The target was a KTSC domain-containing protein from Sphingomonadales, possibly one domain of a longer chain. Its binding site spanned several strands and adjoining loops, mixing hydrophobic side chains with acidic residues and many arginines.

Target sequence: MRAAKLNSSAIARILYDDEARTLSIWFHGSGRYVYFDVPREVFDSLRDAPSAGLYFRDKVKGRYRCISDPDRKRFRPADAA

Starting nanobody: QVQLQESGGGLVQAGGSLRLSCAASGHTSSVYIYGWFRQAPGKEREFVGAIRVKAGTTSYADSVKDRFTISRDNAKNTVYLEMNNLKPEDTAVYYCAAELNLYDDDDDDGDKFYWGQGTQVTVSS

The predicted pose of the binder on its target:
Amino acid sequence: MRAAKLNSSAIARILYDDEARTLSIWFHGSGRYVYFDVPREVFDSLRDAPSAGLYFRDKVKGRYRCISDPDRKRFRPADAA
Amino acid sequence: QVQLQESGGGLVQAGGSLRLSCAASGHTSSVYIYGWFRQAPGKEREFVGAIRVKAGTTSYADSVKDRFTISRDNAKNTVYLEMNNLKPEDTAVYYCAAELNLYDDDDDDGDKFYWGQGTQVTVSS
């Protein structure tokens, strides 16, 4: 697992699961998105980008299948499905 | 801990169907997302599909869209993968996965996928 809190107006936090190859992104003012089949290099680049928001728009948005989880902002309540 | 047990794999002819099952036990009330992944020999594990536990919304890899369906039995903590119109390129070990945070702390860094042992699906031509 690899995590970063970002100094970005668009993105608050990112998390990468190496085994699953998933990138989780928490956007400011909205919940979490989980992106699938994401290379580790994309996480590294997003973490290190001069503008994480522009990098996301240009290199991540629309390139990877994702699932939206808007209720998973910072902490998720125990699943009661 | 969460435990995942896949079943339903086997040999099937191209064009055929299989249903995989994944029985979940342990800390299942904490699971956010169940997923199906697969790994063919010499390839990286790849995403197949996922279901969001709370809302039931699903997402699928483009290669399986409209052929595979994920569903969940709320009462039995079981996730299914219905695979239709199977092709030889679907041959792989299929893994069930569950995303949760076992430590129940305030740190989102604890969210990770936990895995079953896998079930082999072989599609012959």
């Amino acid at each position: 697992m690899r995590a970063a809190k970002l100094n970005s107006s668009a993105i608050a936090r990112i998390l990468y699961d190496d085994e699953a190859r998933t990138l989780s992104i928490w956007f400011h003012g909205s919940g979490r998105y989980v992106y699938f089949d994401v290379p580790r290099e994309v996480f590294d680049s997003l973490r290190d980008a001069p503008s994480a928001g522009l990098y996301f728009r240009d290199k991540v948005k629309g390139r990877y299948r994702c699932i939206s989880d808007p209720d998973r902002k910072r902490f998720r309540p125990a699943d009661a499905a | 801990q969460v435990q995942l047990q896949e079943s339903g794999g086997g040999l099937v002819q191209a064009g055929g169907s299989l249903r995989l099952s994944c029985a979940a036990s342990g800390h299942t009330s904490s699971v956010y997302i169940y997923g199906w992944f697969r790994q063919a020999p010499g390839k990286e594990r790849e995403f197949v599909g996922a279901i969001r536990v709370k809302a039931g919304t699903t997402s699928y890899a483009d290669s399986v869209k409209d052929r595979f369906t994920i569903s969940r039995d709320n009462a039995k903590n079981t996730v299914y993968l219905e695979m239709n119109n199977l092709k030889p390129e679907d041959t792989a070990v299929y893994y069930c996965a569950a995303e949760l945070n076992l430590y129940d702390d305030d740190d989102d860094d604890g969210d990770k996928f936990y895995w079953g042992q896998g079930t082999q699906v072989t599609v012959s031509s």

Residues are numbered sequentially along each chain, not by an antibody scheme. Every structure and outcome here came from computational prediction, and none from experiment. Each variant was built on, and compared with, the best design so far.

## Variant 1: positions 111 and 113

Asp111Phe and Phe113Trp, both in CDR3, were predicted to boost binding and were kept. Position 111 traded salt bridges with target Arg32 and Arg72 for packing against Trp26, Arg32 and Lys73. The tryptophan still covered target Ala20 and Thr22, while reaching Phe36 and hydrogen-bonding to Thr22. Broader nonpolar contact probably outweighed the lost charge pairs.

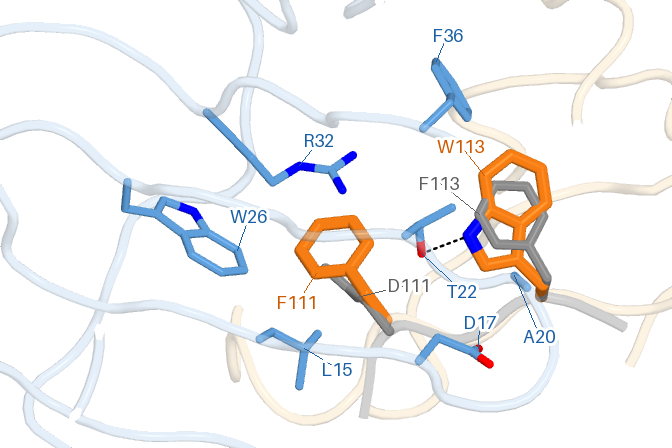
Phe113Trp and Asp111Phe near target Thr22, Trp26 and Phe36, with old side chains gray, new ones orange and target residues blue. Only one of the repeated predictions is pictured each time, with dashes for its possible hydrogen bonds; the description keeps to bonds found in a majority of the models.

## Variant 2: positions 54 and 109

Lys54Ser in CDR2 and Asp109Glu in CDR3 left predicted binding about the same and were dropped. Contact with target Asp71 and a salt bridge to target Arg13, respectively, both faded, suggesting that neither was essential.

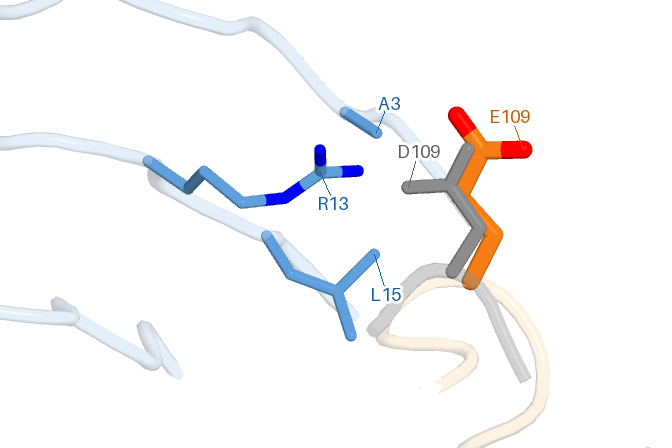
Asp109Glu near target Arg13 and Leu15.

## Variant 3: positions 32 and 52

A boost in binding was predicted for Tyr32Ala in CDR1 with Arg52Leu in CDR2, and both were carried forward. The tyrosine had only grazed the target. Leucine gave up a salt bridge with target Asp69 but still lay against it and Ile67, a natural hydrophobic partner. Binder Phe111 also gained contact with target Arg72.

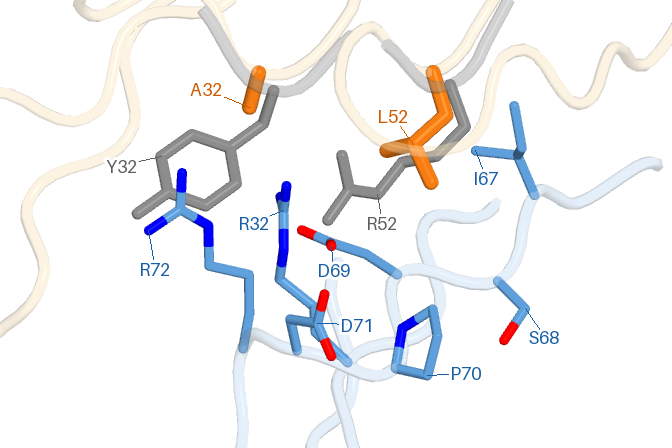
Arg52Leu and Tyr32Ala near target Arg32, Ile67 and Asp69.

## Variant 4: positions 33, 51 and 109

Ile33Val, Ile51Leu and Asp109Gln made no appreciable difference to predicted binding and were discarded. The shorter valine in CDR1 lost touch with target Val34, while positions 51 and 109 stayed peripheral.

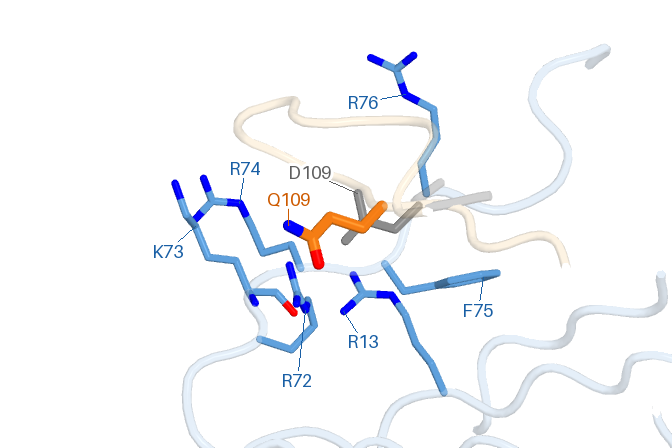
Asp109Gln near target Arg72, Lys73 and Arg74.

## Variant 5: positions 51, 52 and 99

Together, Ile51Leu, Leu52Thr and Glu99Lys were predicted to diminish binding and were rejected. In CDR3, lysine replaced a salt bridge to target Arg32 with neighboring positive charges, the likeliest cause. Thr52 also lost contact with target Asp69, while position 51 remained marginal.

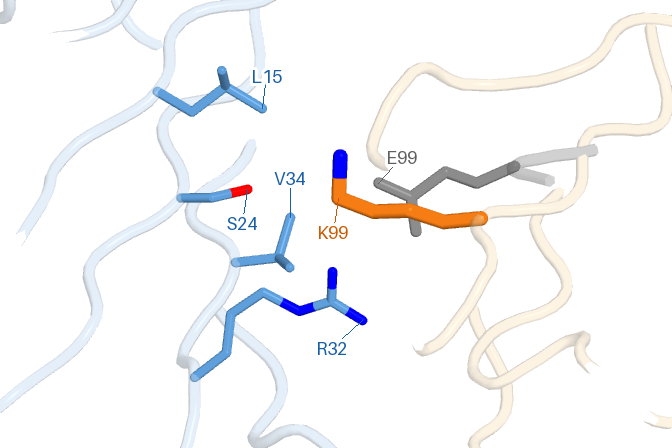
Glu99Lys beside target Arg32 and Val34.

## Variant 6: positions 33, 109 and 113

Ile33Pro, Asp109Arg and Trp113Tyr were predicted to diminish binding greatly and were not kept. Proline lost target Val34 and may have constrained CDR1. Tyrosine preserved the hydrogen bond to target Thr22, but both it and binder Phe37 lost target Phe36. Arg109 found no lasting partner. Poorer coverage of the hydrophobic patch plausibly explained the drop.

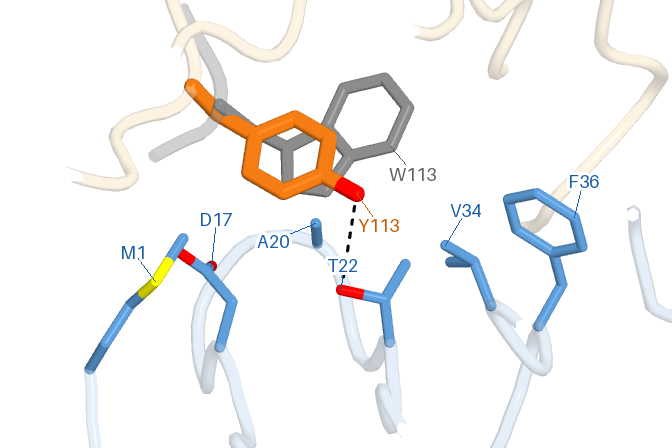
Trp113Tyr near target Thr22 and Phe36.

## Variant 7: positions 99 and 110

With Glu99Asp and Gly110Met in CDR3, predicted binding held steady, so neither was retained. The shorter acid still paired with target Arg32. Methionine reached target Leu15, which glycine had not, without a net benefit.

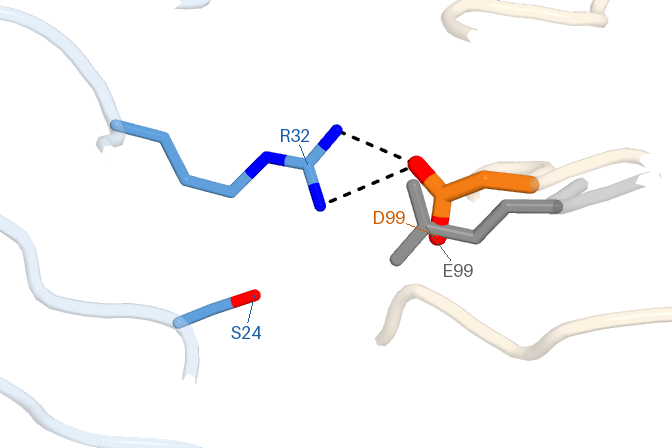
Glu99Asp near target Ser24 and Arg32.

## Variant 8: positions 33 and 111

Binding was predicted to diminish with Ile33Pro and Phe111Ser, which were discarded. Proline again lost target Val34. Small, polar serine could not fill the space phenylalanine had occupied among target Leu15, Trp26, Arg32 and Arg72. Either loss could have mattered.

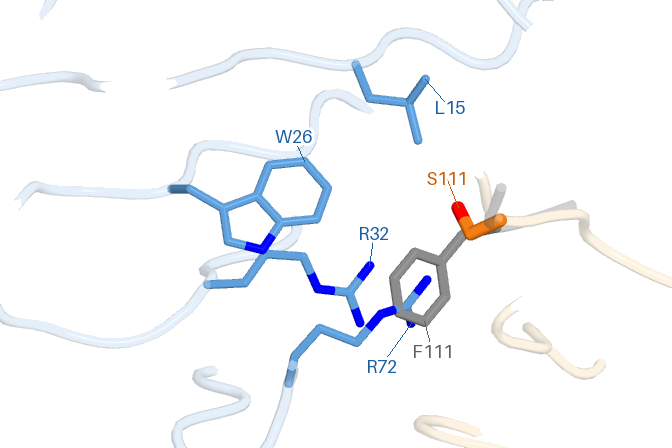
Phe111Ser among target Leu15, Trp26, Arg32 and Arg72.

## Variant 9: positions 108, 109 and 111

The CDR3 substitutions Asp108Glu, Asp109Arg and Phe111Leu were predicted to be roughly neutral and were dropped. Glu108 preserved a salt bridge to target Arg13, while Arg109 sat near the similarly charged target Arg76. Leucine still contacted target Leu15, Trp26 and Arg72, suggesting that position 111 needed nonpolar bulk more than a ring.

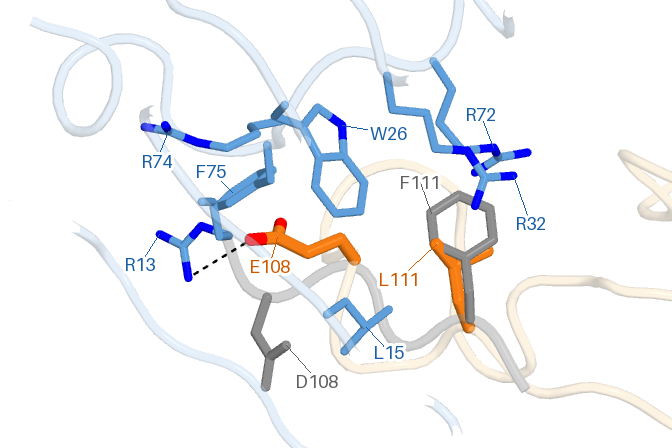
Phe111Leu and Asp108Glu near target Arg13, Leu15 and Trp26.

## Variant 10: positions 52 and 59

Leu52His and Ser59Arg in CDR2 scarcely altered predicted binding and were set aside. Histidine exchanged contact with target Ile67 for a hydrogen bond to Asp69, perhaps an even trade. Arginine, like serine, hydrogen-bonded to the target backbone at Cys66.

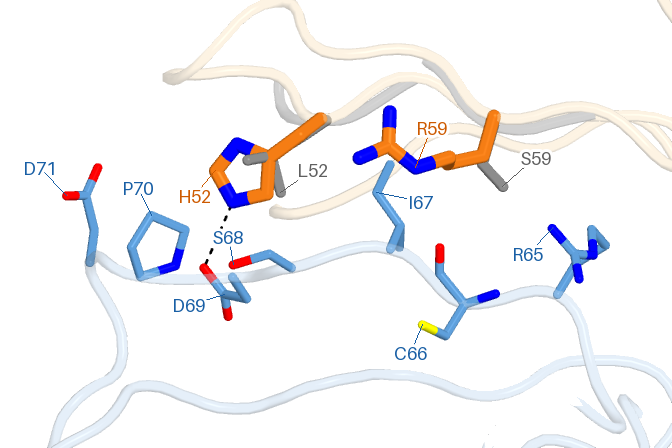
Leu52His and Ser59Arg near target Cys66, Ile67 and Asp69.

## Variant 11: positions 50 and 113

Ala50Leu in CDR2 with Trp113Tyr was predicted to diminish binding sharply and was rejected. Both original residues had touched target Phe36. The variant could not be placed reliably on the target, so crowding by leucine and lost coverage by tyrosine remained only possibilities.

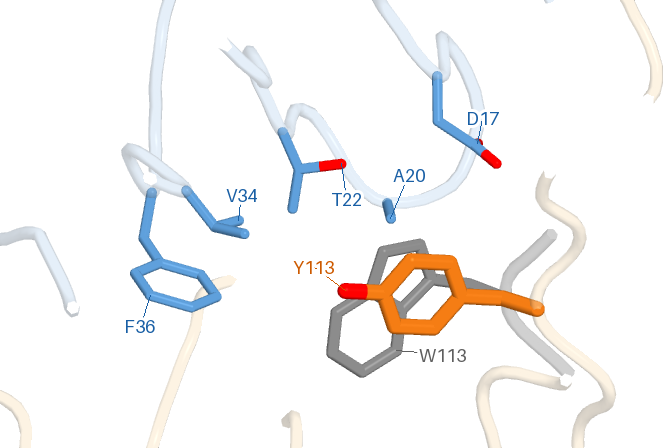
Trp113Tyr with target Thr22, Val34 and Phe36.

## Variant 12: positions 33 and 59

Ile33Tyr and Ser59Glu were predicted to diminish binding severely and were discarded. Tyrosine added a hydrogen bond to the backbone of target Ile67, and glutamate swapped the Cys66 hydrogen bond for a salt bridge with target Arg65. However, the nanobody shifted, and its framework residues Phe37 and Phe47 lost target Phe36 and Arg65, respectively. The new bonds apparently could not offset that displacement.

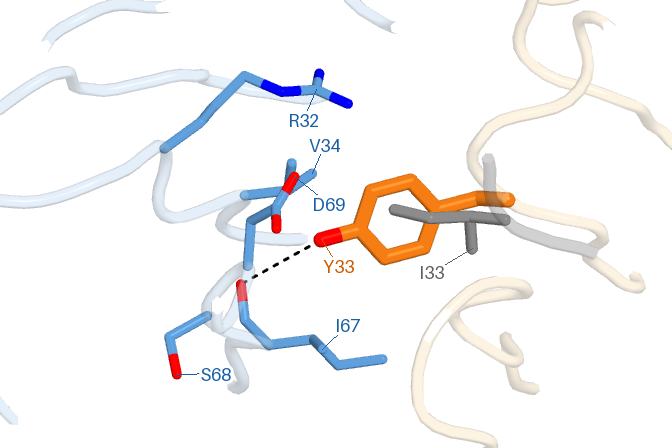
Ile33Tyr near target Val34 and Ile67.

## Variant 13: positions 51, 108 and 111

Predicted binding was essentially unchanged by Ile51Val, Asp108Tyr and Phe111Leu, so none was kept. Tyrosine replaced the salt bridge to target Arg13 with broad packing and hydrogen bonds to the target backbone at Arg74 and Phe75. Leu111 again held most of phenylalanine's contacts, and Val51 stayed peripheral. A richer set of contacts did not ensure improvement.

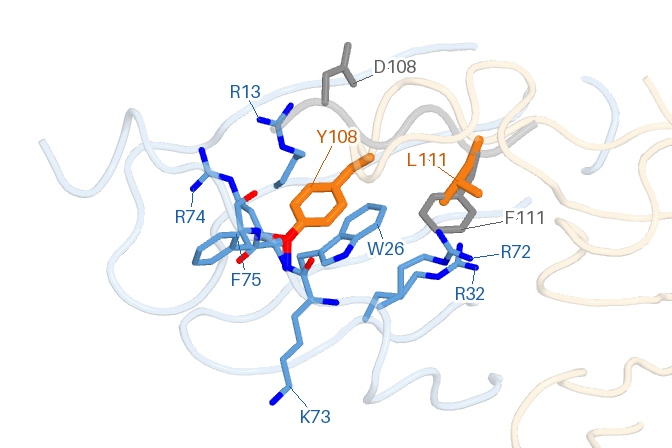
Asp108Tyr and Phe111Leu near target Arg13, Trp26 and Arg74, with the old binder overlaid on the new pose.

## Variant 14: positions 58, 108 and 111

Thr58Phe, Asp108Gln and Phe111Trp had little predicted effect on binding and were dropped. Position 58 in CDR2 only brushed target Ile67, and tryptophan kept phenylalanine's partners. Glutamine lost the salt bridge to target Arg13, which thus seemed dispensable.

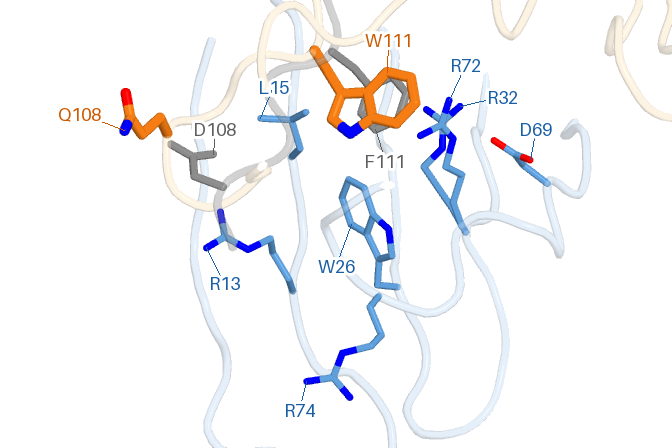
Phe111Trp and Asp108Gln near target Arg13, Trp26 and Arg32.

## Variant 15: positions 55, 109 and 110

Ala55Leu, Asp109Glu and Gly110Met were predicted to boost binding, and all were adopted. None of these positions had held a lasting contact. Now Leu55 in CDR2 met target Pro70, Met110 met target Leu15, and Glu109 formed a salt bridge with target Arg72 and a backbone hydrogen bond with Arg13. Glu109 and Met110 had each appeared in neutral variants, so the gain may have come from Leu55 or from the combination.

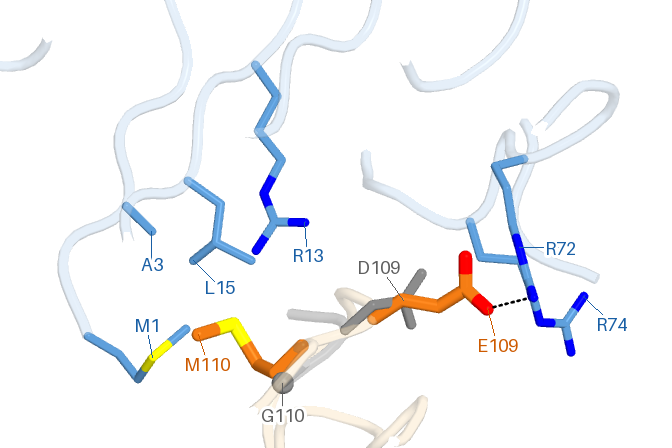
Asp109Glu and Gly110Met near target Arg13, Leu15 and Arg72.

## Variant 16: positions 32 and 107

Ala32Lys and Asp107Thr left predicted binding much as it was and were not retained. Lysine only skimmed target Arg32. Threonine in CDR3 gave up a salt bridge to target Arg76, and binder Glu109 lost its own to target Arg72, suggesting that these pairs contributed little.

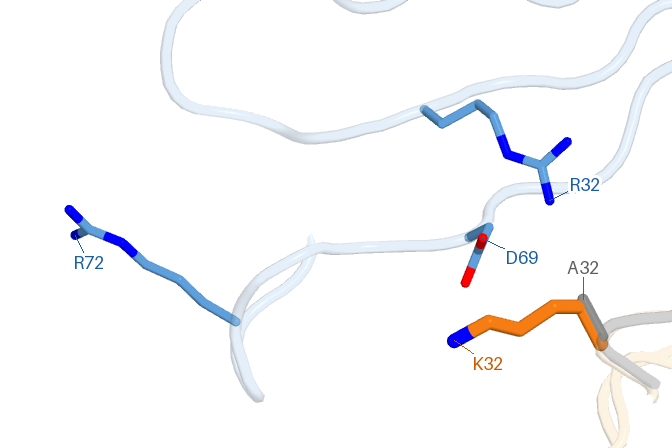
Ala32Lys near target Arg32, Asp69 and Arg72.

## Variant 17: positions 107, 111 and 113

No real change in binding was predicted for Asp107Gly, Phe111Tyr and Trp113Phe, which were dropped. Glycine lost target Arg76, and tyrosine kept only target Trp26 and Arg32. Phe113 lost target Phe36 and the Thr22 hydrogen bond but held a backbone hydrogen bond to target Asp17. The contacts did not explain this tolerance, which argued against blaming earlier drops solely on position 113 losing target Phe36.

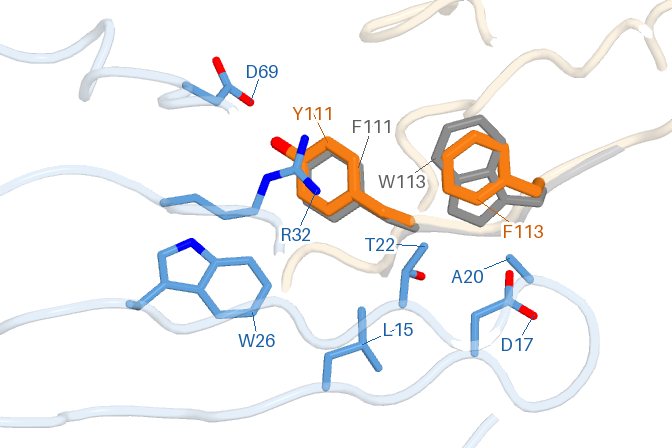
Trp113Phe and Phe111Tyr near target Asp17, Thr22 and Trp26.

## Variant 18: positions 107 and 111

Asp107Gln with Phe111Met gave similar predicted binding and was set aside. Glutamine lost the salt bridge to target Arg76. Methionine lost target Trp26 but kept Leu15, Arg32 and Arg72, again suggesting that various large nonpolar side chains fitted here.

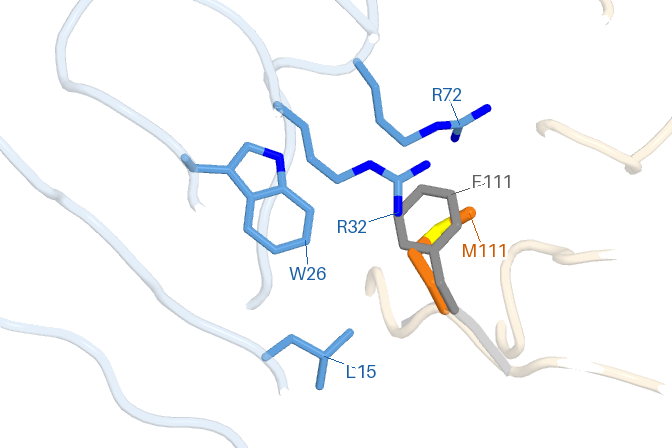
Phe111Met among target Leu15, Trp26, Arg32 and Arg72.

## Variant 19: positions 54, 59 and 103

Lys54Arg, Ser59Pro and Tyr103Phe were predicted to diminish binding and were rejected. Arg54 only grazed target Asp71, and position 103 in CDR3 remained unengaged. Proline lost the hydrogen bond to target Cys66, and binder Ala50 lost target Phe36, making position 59 the likeliest cause.

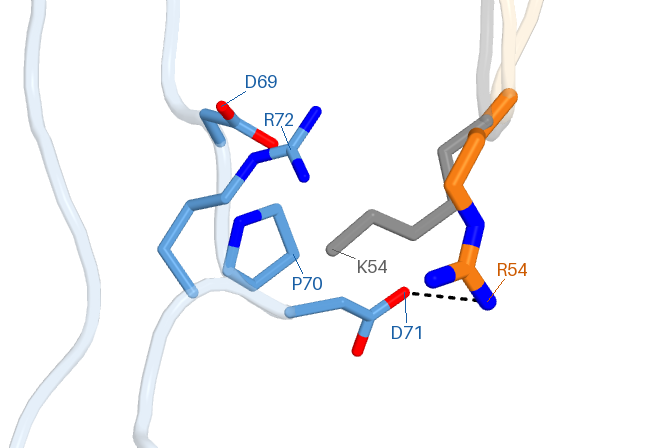
Lys54Arg near target Asp71 and Arg72.

## The final design

Variant 15 was the best overall, with a confidently modelled interface and far better predicted binding than the start. It carried Tyr32Ala, Arg52Leu, Ala55Leu, Asp109Glu, Gly110Met, Asp111Phe and Phe113Trp.

Final sequence: QVQLQESGGGLVQAGGSLRLSCAASGHTSSVAIYGWFRQAPGKEREFVGAILVKLGTTSYADSVKDRFTISRDNAKNTVYLEMNNLKPEDTAVYYCAAELNLYDDDDDEMFKWYWGQGTQVTVSS

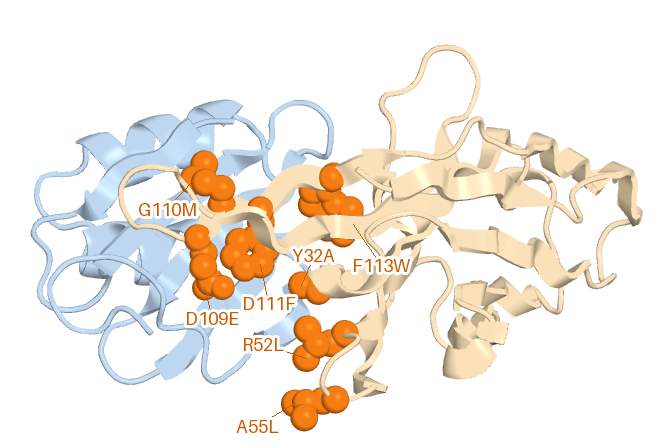
The final complex, with the target pale blue, the binder pale orange and the changed side chains as orange spheres.

The predictions favored a snug nonpolar fit over target Val34 and Phe36, supplied by binder Ile33 (valine was tolerated), Phe37, Phe47 and a small Ala50. They favored tryptophan or phenylalanine at 113, over target Ala20 and Thr22, and a large, mostly nonpolar residue at 111, near target Leu15 and Trp26. Binder leucines at 52 and 55 and methionine at 110 extended this coverage.

Among polar contacts, the predictions favored an acid at 99 facing target Arg32 and a hydrogen-bond donor at 59 for the backbone of target Cys66. Binder positions 107 to 109 were permissive, despite the nearby target arginines.

Because substitutions came in groups, individual blame remained uncertain, but the predictions favored avoiding proline or tyrosine at 33, leucine at 50, glutamate or proline at 59, lysine at 99, serine at 111 and tyrosine at 113.